# Side-chain edits in a nanobody modelled against a putative quinol monooxygenase

The target was a putative quinol monooxygenase from Alphaproteobacteria, possibly a single domain of the protein.

Target sequence: MFAVTVTFQVDPSQITPFKAAMRINAQSTLTQEEGCRQFDVCTTPERPSEVFLYEIYDNEAAFKSHMTTSHFEAFGQATKGMVISKDVKLFSEVQR

The site lay along a helical stretch and the neighbouring strands, and it combined hydrophobic side chains with charged ones. The binder was a 125-residue nanobody (VHH). Both chains are numbered sequentially, without an antibody numbering scheme.

Starting nanobody: QVQLVESGGGSVQAGGSLRLSCAASGTLSDTDTLGWFRQAPGKEREGVAALSVGYGVSYYADSVKGRFTVSLDNAKNTVYLQMNSLKPEDTALYYCAASNNENLDTTKLGRFDYWGQGTQVTVSA

Computed backbone of the complex, before any changes:
Amino acid sequence: MFAVTVTFQVDPSQITPFKAAMRINAQSTLTQEEGCRQFDVCTTPERPSEVFLYEIYDNEAAFKSHMTTSHFEAFGQATKGMVISKDVKLFSEVQR
Amino acid sequence: QVQLVESGGGSVQAGGSLRLSCAASGTLSDTDTLGWFRQAPGKEREGVAALSVGYGVSYYADSVKGRFTVSLDNAKNTVYLQMNSLKPEDTALYYCAASNNENLDTTKLGRFDYWGQGTQVTVSA
Repeated sequence: MFAVTVTFQVDPSQITPFKAAMRINAQSTLTQEEGCRQFDVCTTPERPSEVFLYEIYDNEAAFKSHMTTSHFEAFGQATKGMVISKDVKLFSEVQR
Repeated sequence: QVQLVESGGGSVQAGGSLRLSCAASGTLSDTDTLGWFRQAPGKEREGVAALSVGYGVSYYADSVKGRFTVSLDNAKNTVYLQMNSLKPEDTALYYCAASNNENLDTTKLGRFDYWGQGTQVTVSA
């Protein structure tokens, strides 16, 4: 298994449309990609412009395939200019 | 806006190595993709490699996989293409390109909005 974590800091004026686009991306990834095992979108009221992703794929190749999908492209187009910063971590070892 | 300038091209014998550089003269975003493309005489421009700035993940065309490596030096705003085990078939004009989209599929050239002028690589038998 291959895990990906992403923490987005989003322009506060654009957080609502960002979350809507992310919901579509998460749903498309889970329904269309057999190599995606989990895709959680985490938020908290205390940090309203922060979005955390926890993603699990079969392997690194499945994650790279995710990055070539049309729904990943659509997410990028829909969210253009909305992300202030993001922190990404990749994990090649996952124990359950 | 990003401006891209390639360098490091040249002539080398088959089996040799070259490293191409692409200096970016604008701000790279965590949501950008950097790509390398090439065009041989009489052929269409084709994708060679791509790298997501934010994810640090690379994608390679099958024809170069295992021989070429793309990397990014954030401090220098420079992307590199290390080309090893070069073949005459690798002879082409090599372009650096950038996209505001993180998708790594290089088969869609229209996704890339910013292009360098290219650097020539010639591999002799």

In the starting model, CDR2 lay against target F63, K64, M67, T68 and V88, while CDR3 reached target M67, T68, F72, E73 and K80. Residues from all three CDRs touched target K86. Every structure and binding outcome described here was predicted by computation, and none was measured. A script made each design by editing the best sequence so far, called the template.

## 1. Y59L/N103L/L104F/R111N

Y59L in CDR2, with N103L/L104F/R111N in CDR3, was expected to reduce affinity greatly. Binder N103 had donated hydrogen bonds to the backbone of target M67, T68 and T69, which a leucine side chain cannot do. F104 still packed on target M67 but lost its backbone hydrogen bond there, and L59 only grazed target T68. Position 111 exchanged its salt bridge with target E73 for a hydrogen bond. Weaker polar anchoring of CDR3 was a plausible cause.

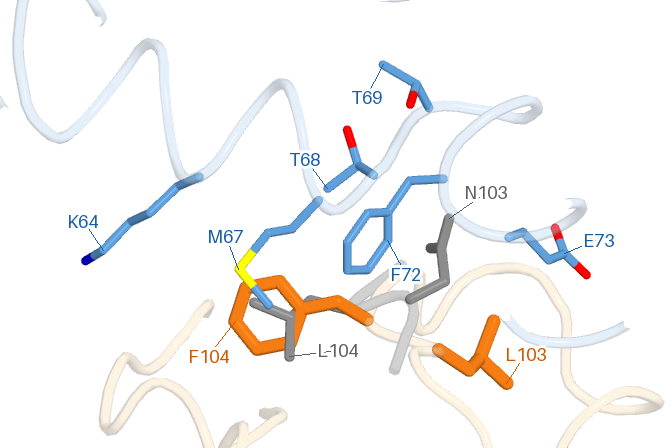
N103L and L104F near target M67, T68, T69 and E73, with old side chains gray, new ones orange and target residues blue. Each close-up shows one of several predicted models, with close polar atoms joined by dashes; the discussion ignores those that don't recur across predictions.

## 2. D30N/N100F/L104F/K108N

The predicted effect of D30N/N100F/L104F/K108N was strongly negative. No reliable binding arrangement emerged, so the new contacts were unknown. In the template, D30 of CDR1 had hydrogen-bonded to the backbone of target K86, while in CDR3 N100 lay against target K80, L104 against target M67 and K108 at the edge of target E73. The two rigid aromatic rings may have been difficult to accommodate.

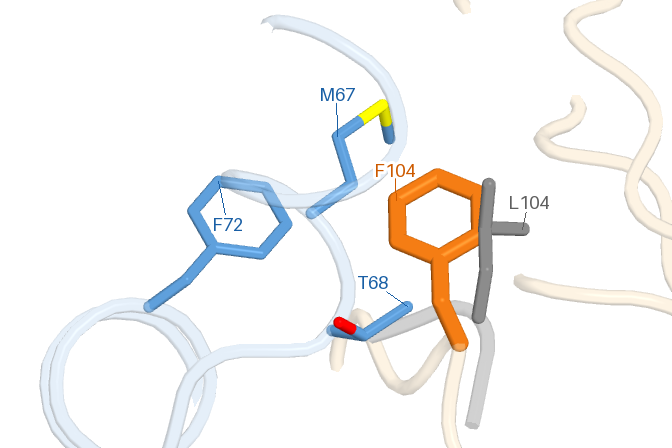
L104F beside target M67, T68 and F72, with the variant superimposed on the template's pose.

## 3. Y55L/V57K/N101R/D105H

With Y55L/V57K/N101R/D105H, the modelled interaction became far weaker, and the nanobody could not be placed with confidence. Y55 and V57 of CDR2 had covered a hydrophobic patch around target F63 and M67. Shrinking one and charging the other probably suited that surface poorly. The CDR3 edits also replaced residues that had contacted target E73 and T68, so no single edit could be blamed.

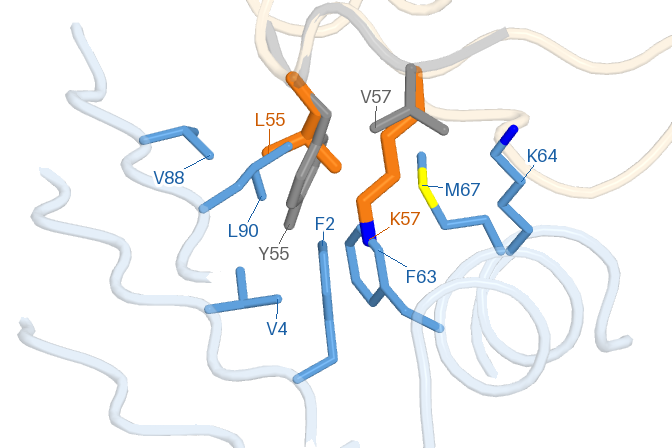
Y55L and V57K near target F63, K64, M67 and V88, overlaid on the template's pose.

## 4. V57S/N100W/N103F/D105Y

V57S/N100W/N103F/D105Y was predicted to destabilize the complex severely, and its position on the target was uncertain. Serine offered less nonpolar surface than the valine that had rested on target F63 and M67. In CDR3, large aromatics replaced small polar residues facing target K80, T68 and E73. Crowding and the removal of the hydrogen-bonding amide at 103 were both possible explanations.

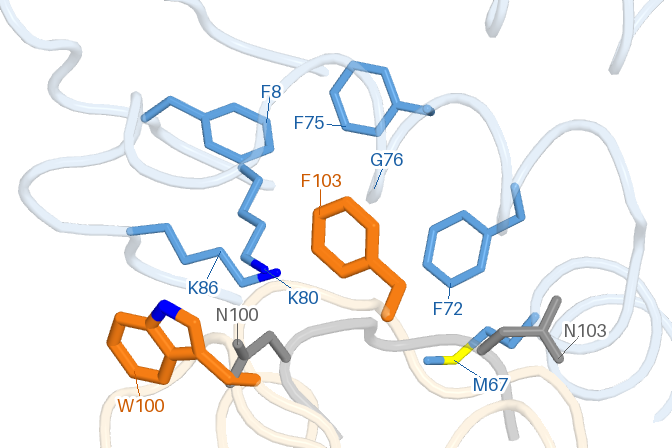
N103F and N100W near target M67, F72, G76 and K80, with the variant placed in the template's pose.

## 5. G54D/E102D

G54D/E102D was expected to enhance affinity. G54 of CDR2 had scarcely reached the target, whereas D54 packed against target K86 and formed a salt bridge with it. In CDR3, the shorter D102 preserved the glutamate's salt bridge to the same lysine and its packing on target F72.

Binder D30 and Y55 stopped packing on target K86, and Y55 also left target V6. Flanking the lysine with carboxylates from two loops may have outweighed those losses, although neither edit was tested alone. This design became the template.

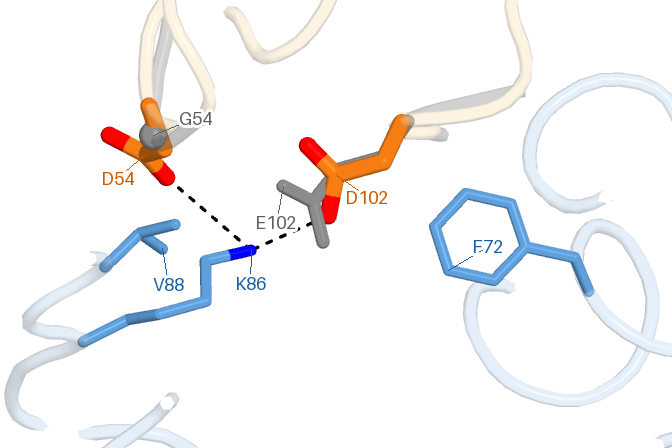
E102D and G54D with target F72, K86 and V88.

## 6. L104I/D105Q

The CDR3 pair L104I/D105Q left the predicted affinity essentially unchanged. I104 kept the packing and backbone hydrogen bond with target M67 and added contact with target T68, on which Q105 packed as the aspartate had. Binder N103 also gained a hydrogen bond to the backbone of target T68. The extra contacts brought no evident benefit, and design 5 remained the template.

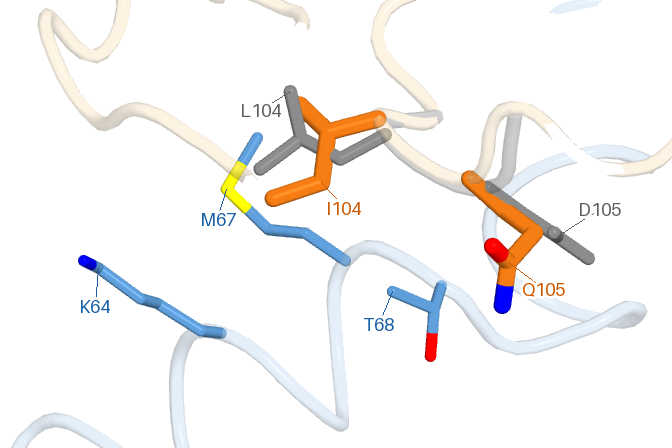
L104I and D105Q alongside target K64, M67 and T68.

## 7. D32N/D54S/S58G/R111T

The modelled interaction weakened with D32N/D54S/S58G/R111T. S54 could only hydrogen-bond to target K86, where the aspartate had made a salt bridge, consistent with a preference for negative charge there. G58 kept the bond to target K64, which came from the binder's backbone. Elsewhere, N32 lost a marginal contact with target K86, T111 largely withdrew from target E73, and binder V57 no longer packed on target M67.

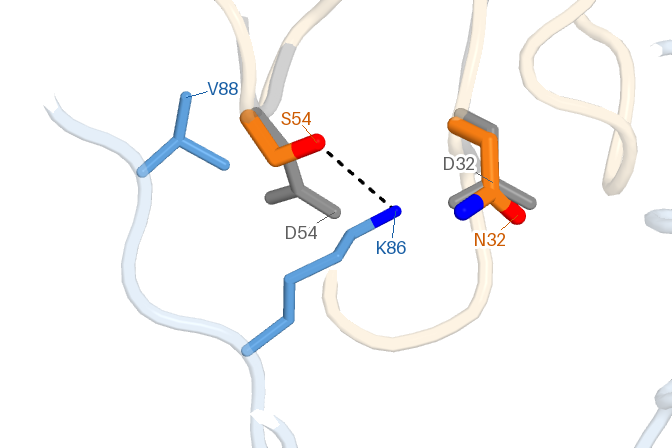
D54S and D32N near target K86 and V88.

## 8. D105E/R111N

D105E/R111N, both in CDR3, had a negative predicted effect. E105 still packed on target T68, and N111 kept the arginine's contact with target E73 while adding a hydrogen bond. Binder N101 shifted its packing from target E73 to target G76. Removing a positive charge near the target's glutamate might have mattered, but the contacts gave no clear explanation.

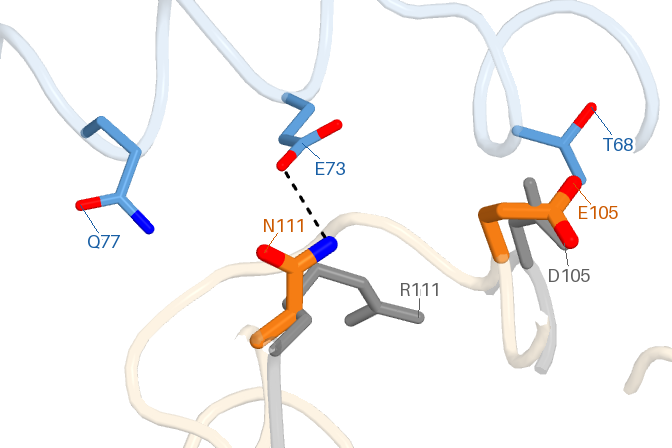
D105E and R111N with target T68, E73 and Q77.

## 9. V57P/D102T/L104I/K108D

A large reduction in affinity was predicted for V57P/D102T/L104I/K108D, which produced no trustworthy model of the complex. Threonine could not sustain the salt bridge from binder D102 to target K86. K108D placed an acid where the template's lysine had paired with target E73, and proline may have distorted CDR2 over target F63 and M67. L104I was a less likely cause, having been tolerated in design 6.

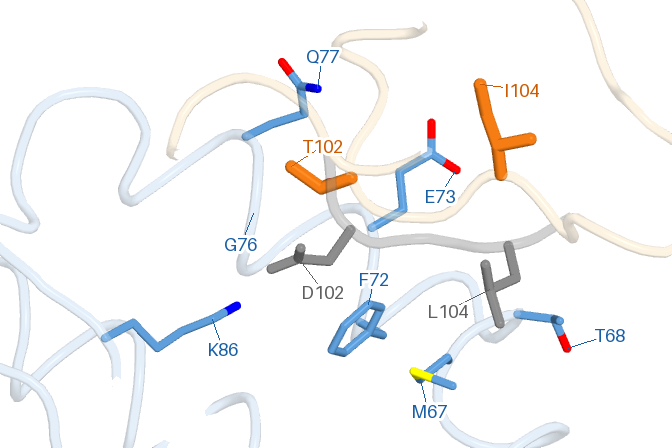
D102T and L104I near target M67, T68, F72 and K86.

## 10. S52L/Y55N/Y59P/D102S

S52L/Y55N/Y59P/D102S was also predicted to destabilize the complex greatly, with no dependable binding geometry. The template's Y55 had spanned target F63, M67, F72 and V88, a surface that a small amide would cover poorly. The edits also removed the tyrosine on target T68, enlarged a serine bordering target M67 and took away a carboxylate paired with target K86.

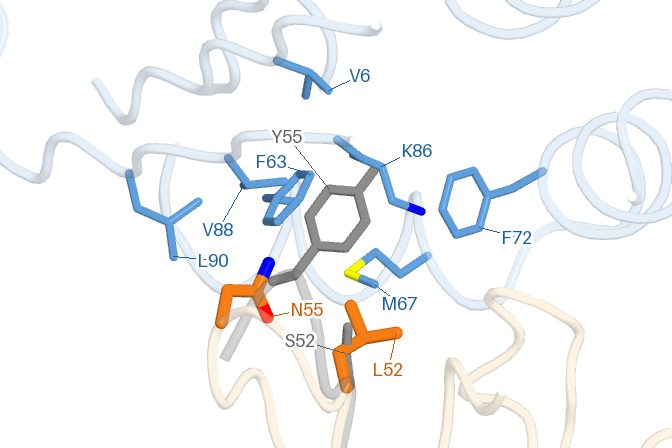
Y55N and S52L near target F63, M67, F72 and V88, superimposed on the template's pose.

## 11. S58D/D102E/D105G/R111K

For S58D/D102E/D105G/R111K, the modelled interaction was much weaker. D58 in CDR2 gained a salt bridge to target K64, K111 gained one to target E73, and E102 kept the aspartate's contacts. However, G105 and binder Y59 both lost their packing on target T68, and binder N101 lost its hydrogen bond and packing with target E73. The new ion pairs apparently could not compensate for a looser fit along the helical surface.

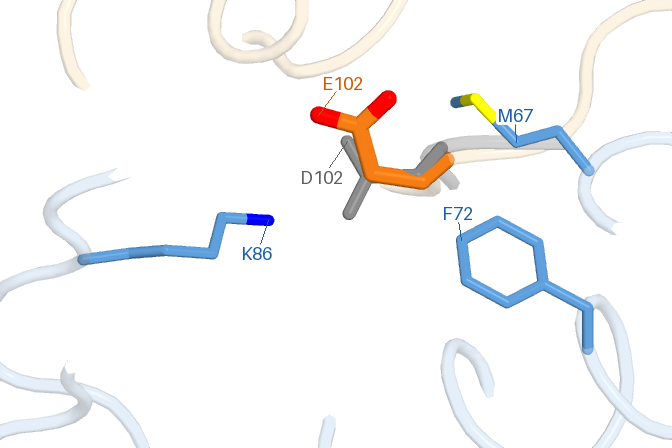
D102E with target M67, F72 and K86.

## 12. S58D/N100D/N103S/R111L

S58D/N100D/N103S/R111L was predicted to stabilize the complex. D58 again formed a salt bridge with target K64, and D100 formed one with target K80, which the asparagine had hardly reached. S103 and L111 both kept packing on target E73.

The gain came although position 103 lost its hydrogen bonds to the target backbone and binder D105 now lay close to the like-charged target E73. Those hydrogen bonds were therefore dispensable here, suggesting that bulk at 103 or the accompanying edits had hurt designs 1 and 4. Pairing acids with target lysines was a plausible source of the improvement, and this design became the template.

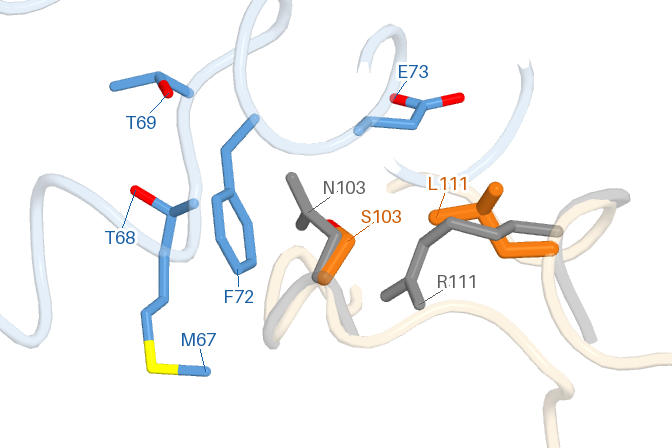
N103S and R111L beside target M67, T68, T69, F72 and E73.

## 13. D32L/N101A/S103Y/D105Y

D32L/N101A/S103Y/D105Y had a strongly negative predicted effect. A101 lacked the amide that had hydrogen-bonded to the backbone of target E73, and Y103 lost its packing on that residue. Y105 stayed on target T68, while L32 made no stable contact. Binder Y55 also left target F72 and V57 left target M67, suggesting that changes in CDR3 had disturbed the seating of CDR2.

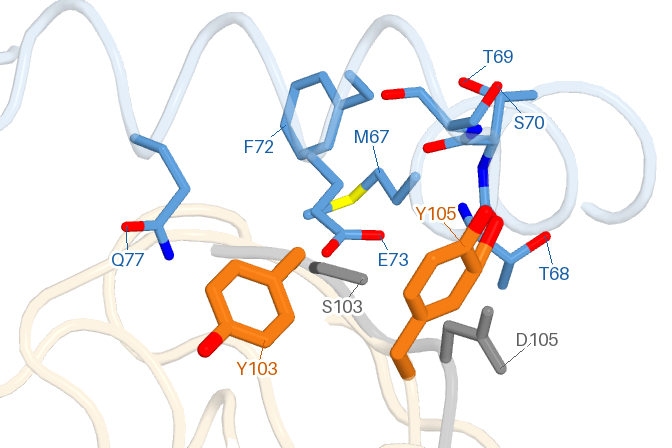
S103Y and D105Y near target M67, T68, F72 and E73.

## 14. S103L/L104V/D105M/L111R

The CDR3 edits S103L/L104V/D105M/L111R were expected to reduce affinity sharply. L103 still packed on target E73, and R111 formed a salt bridge with it. However, V104 lost the backbone hydrogen bond to target M67, and M105 only brushed target T68. As in design 11, binder Y59 left target T68 and binder N101 left target E73, so the loop appeared to have lost its close fit.

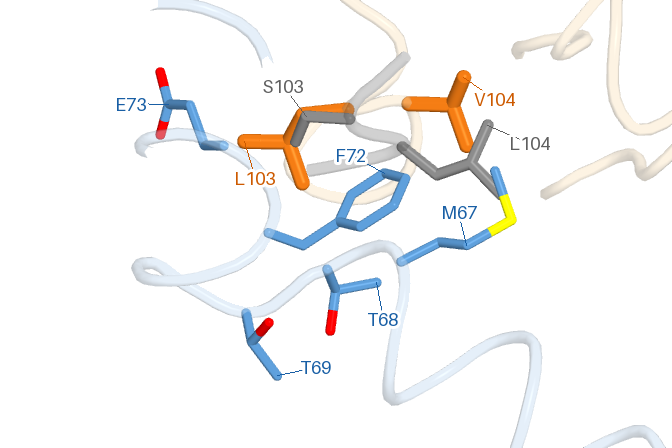
S103L and L104V near target M67, T68, F72 and E73.

## 15. T31F/S99G

T31F in CDR1 and S99G in CDR3 made no appreciable difference to the predicted affinity. Neither position contacted the target consistently, before or after editing. The salt bridge between binder D100 and target K80 disappeared without an evident net cost, which suggested that it was not essential. Design 12 remained the template.

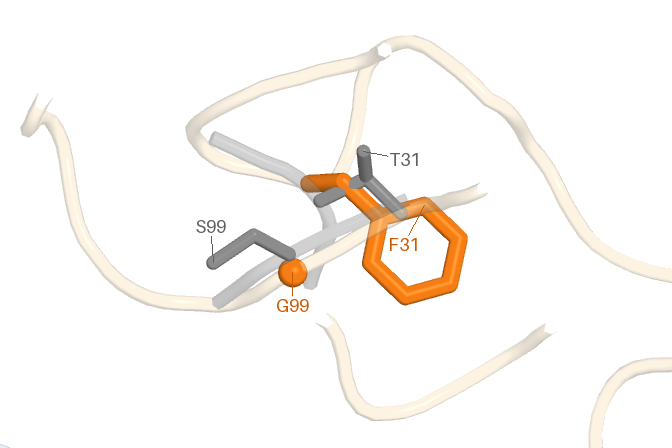
T31F and S99G, with no target residue near enough to be drawn.

## 16. D58G/D100F/D102Y/L104V

The modelled interaction became far weaker with D58G/D100F/D102Y/L104V. Removing the acids abolished their salt bridges to target K64, K80 and K86. Y102 packed more broadly, on target F72, F75, G76 and K86, and V104 this time kept its contacts with target M67, although binder Y55 left target F72. Added aromatic packing seemed a poor substitute for charge pairing.

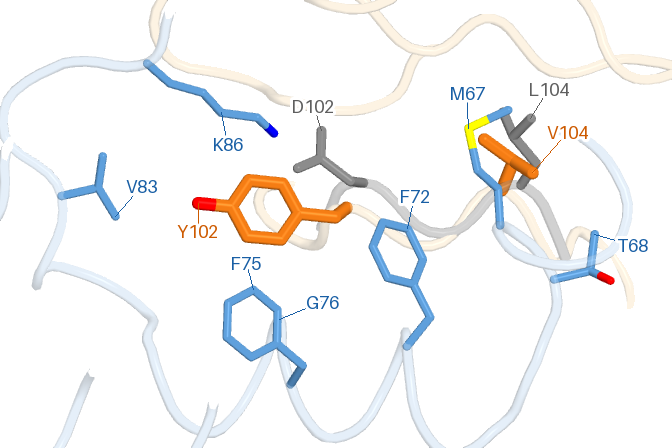
D102Y and L104V with target M67, F72, F75, G76 and K86.

## 17. T31F/D32K/S99G/T106I

T31F/D32K/S99G/T106I was expected to enhance affinity, and this design became the template. Because T31F/S99G had been neutral, the gain probably involved D32K in CDR1 or T106I in CDR3, possibly in concert with that pair. The contacts did not explain it. F31, G99 and I106 had no lasting contact with the target, and K32 put a positive charge near target K86, which would ordinarily be unfavourable. An indirect effect on loop shape was possible.

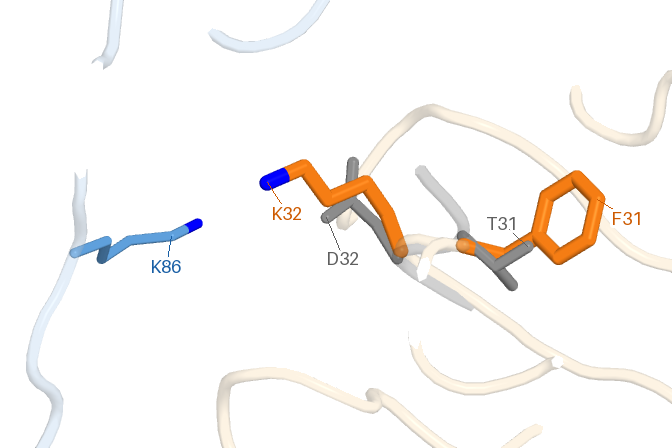
D32K and T31F with target K86.

## The resulting complex

Design 17 was the best overall, combining the edits of designs 5, 12 and 17. Its interface was modelled with confidence, and its predicted binding was far stronger than that of the starting nanobody.

Final nanobody: QVQLVESGGGSVQAGGSLRLSCAASGTLSDFKTLGWFRQAPGKEREGVAALSVDYGVDYYADSVKGRFTVSLDNAKNTVYLQMNSLKPEDTALYYCAAGDNDSLDITKLGLFDYWGQGTQVTVSA

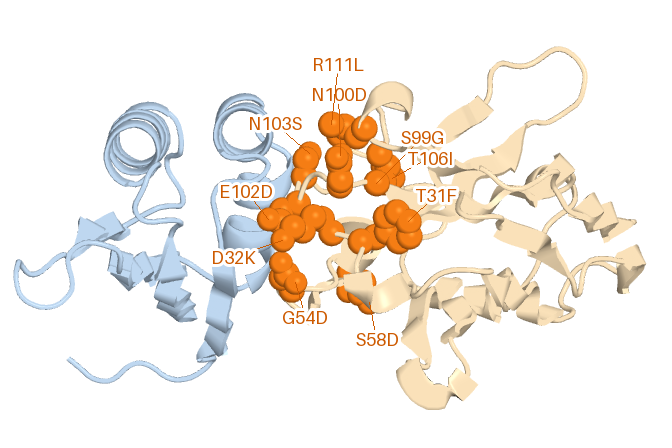
The whole final complex, with the target pale blue, the binder pale orange and side chains that differ from the start as orange spheres.

## What the predictions favoured at this site

The predictions favoured a hydrophobic centre bordered by acids that paired with target lysines. Binder Y55 supplied a broad aromatic surface over target F63, M67, F72 and V88, supported by the small nonpolar V57. Aspartates at binder positions 54 and 102 engaged target K86, and another at 58 engaged target K64. The pairing of binder D100 with target K80 was absent from the final model and appeared optional.

Along the helical surface, the preferred models kept binder Y59 and D105 on target T68, with N101 hydrogen-bonded to the backbone of target E73 and K108 paired with its carboxylate. Position 103 suited a small polar residue, and 104 suited leucine or isoleucine, its backbone bonded to target M67. Position 111 did not need a positive charge.

The changes to avoid were bulky residues at 103, aromatics at 100 or 104, smaller replacements for Y55, and removal of the acids facing target K86. New salt bridges did not rescue designs in which CDR3 loosened from target T68 and E73. Since every design carried several edits, these preferences remained inferences from predicted combinations.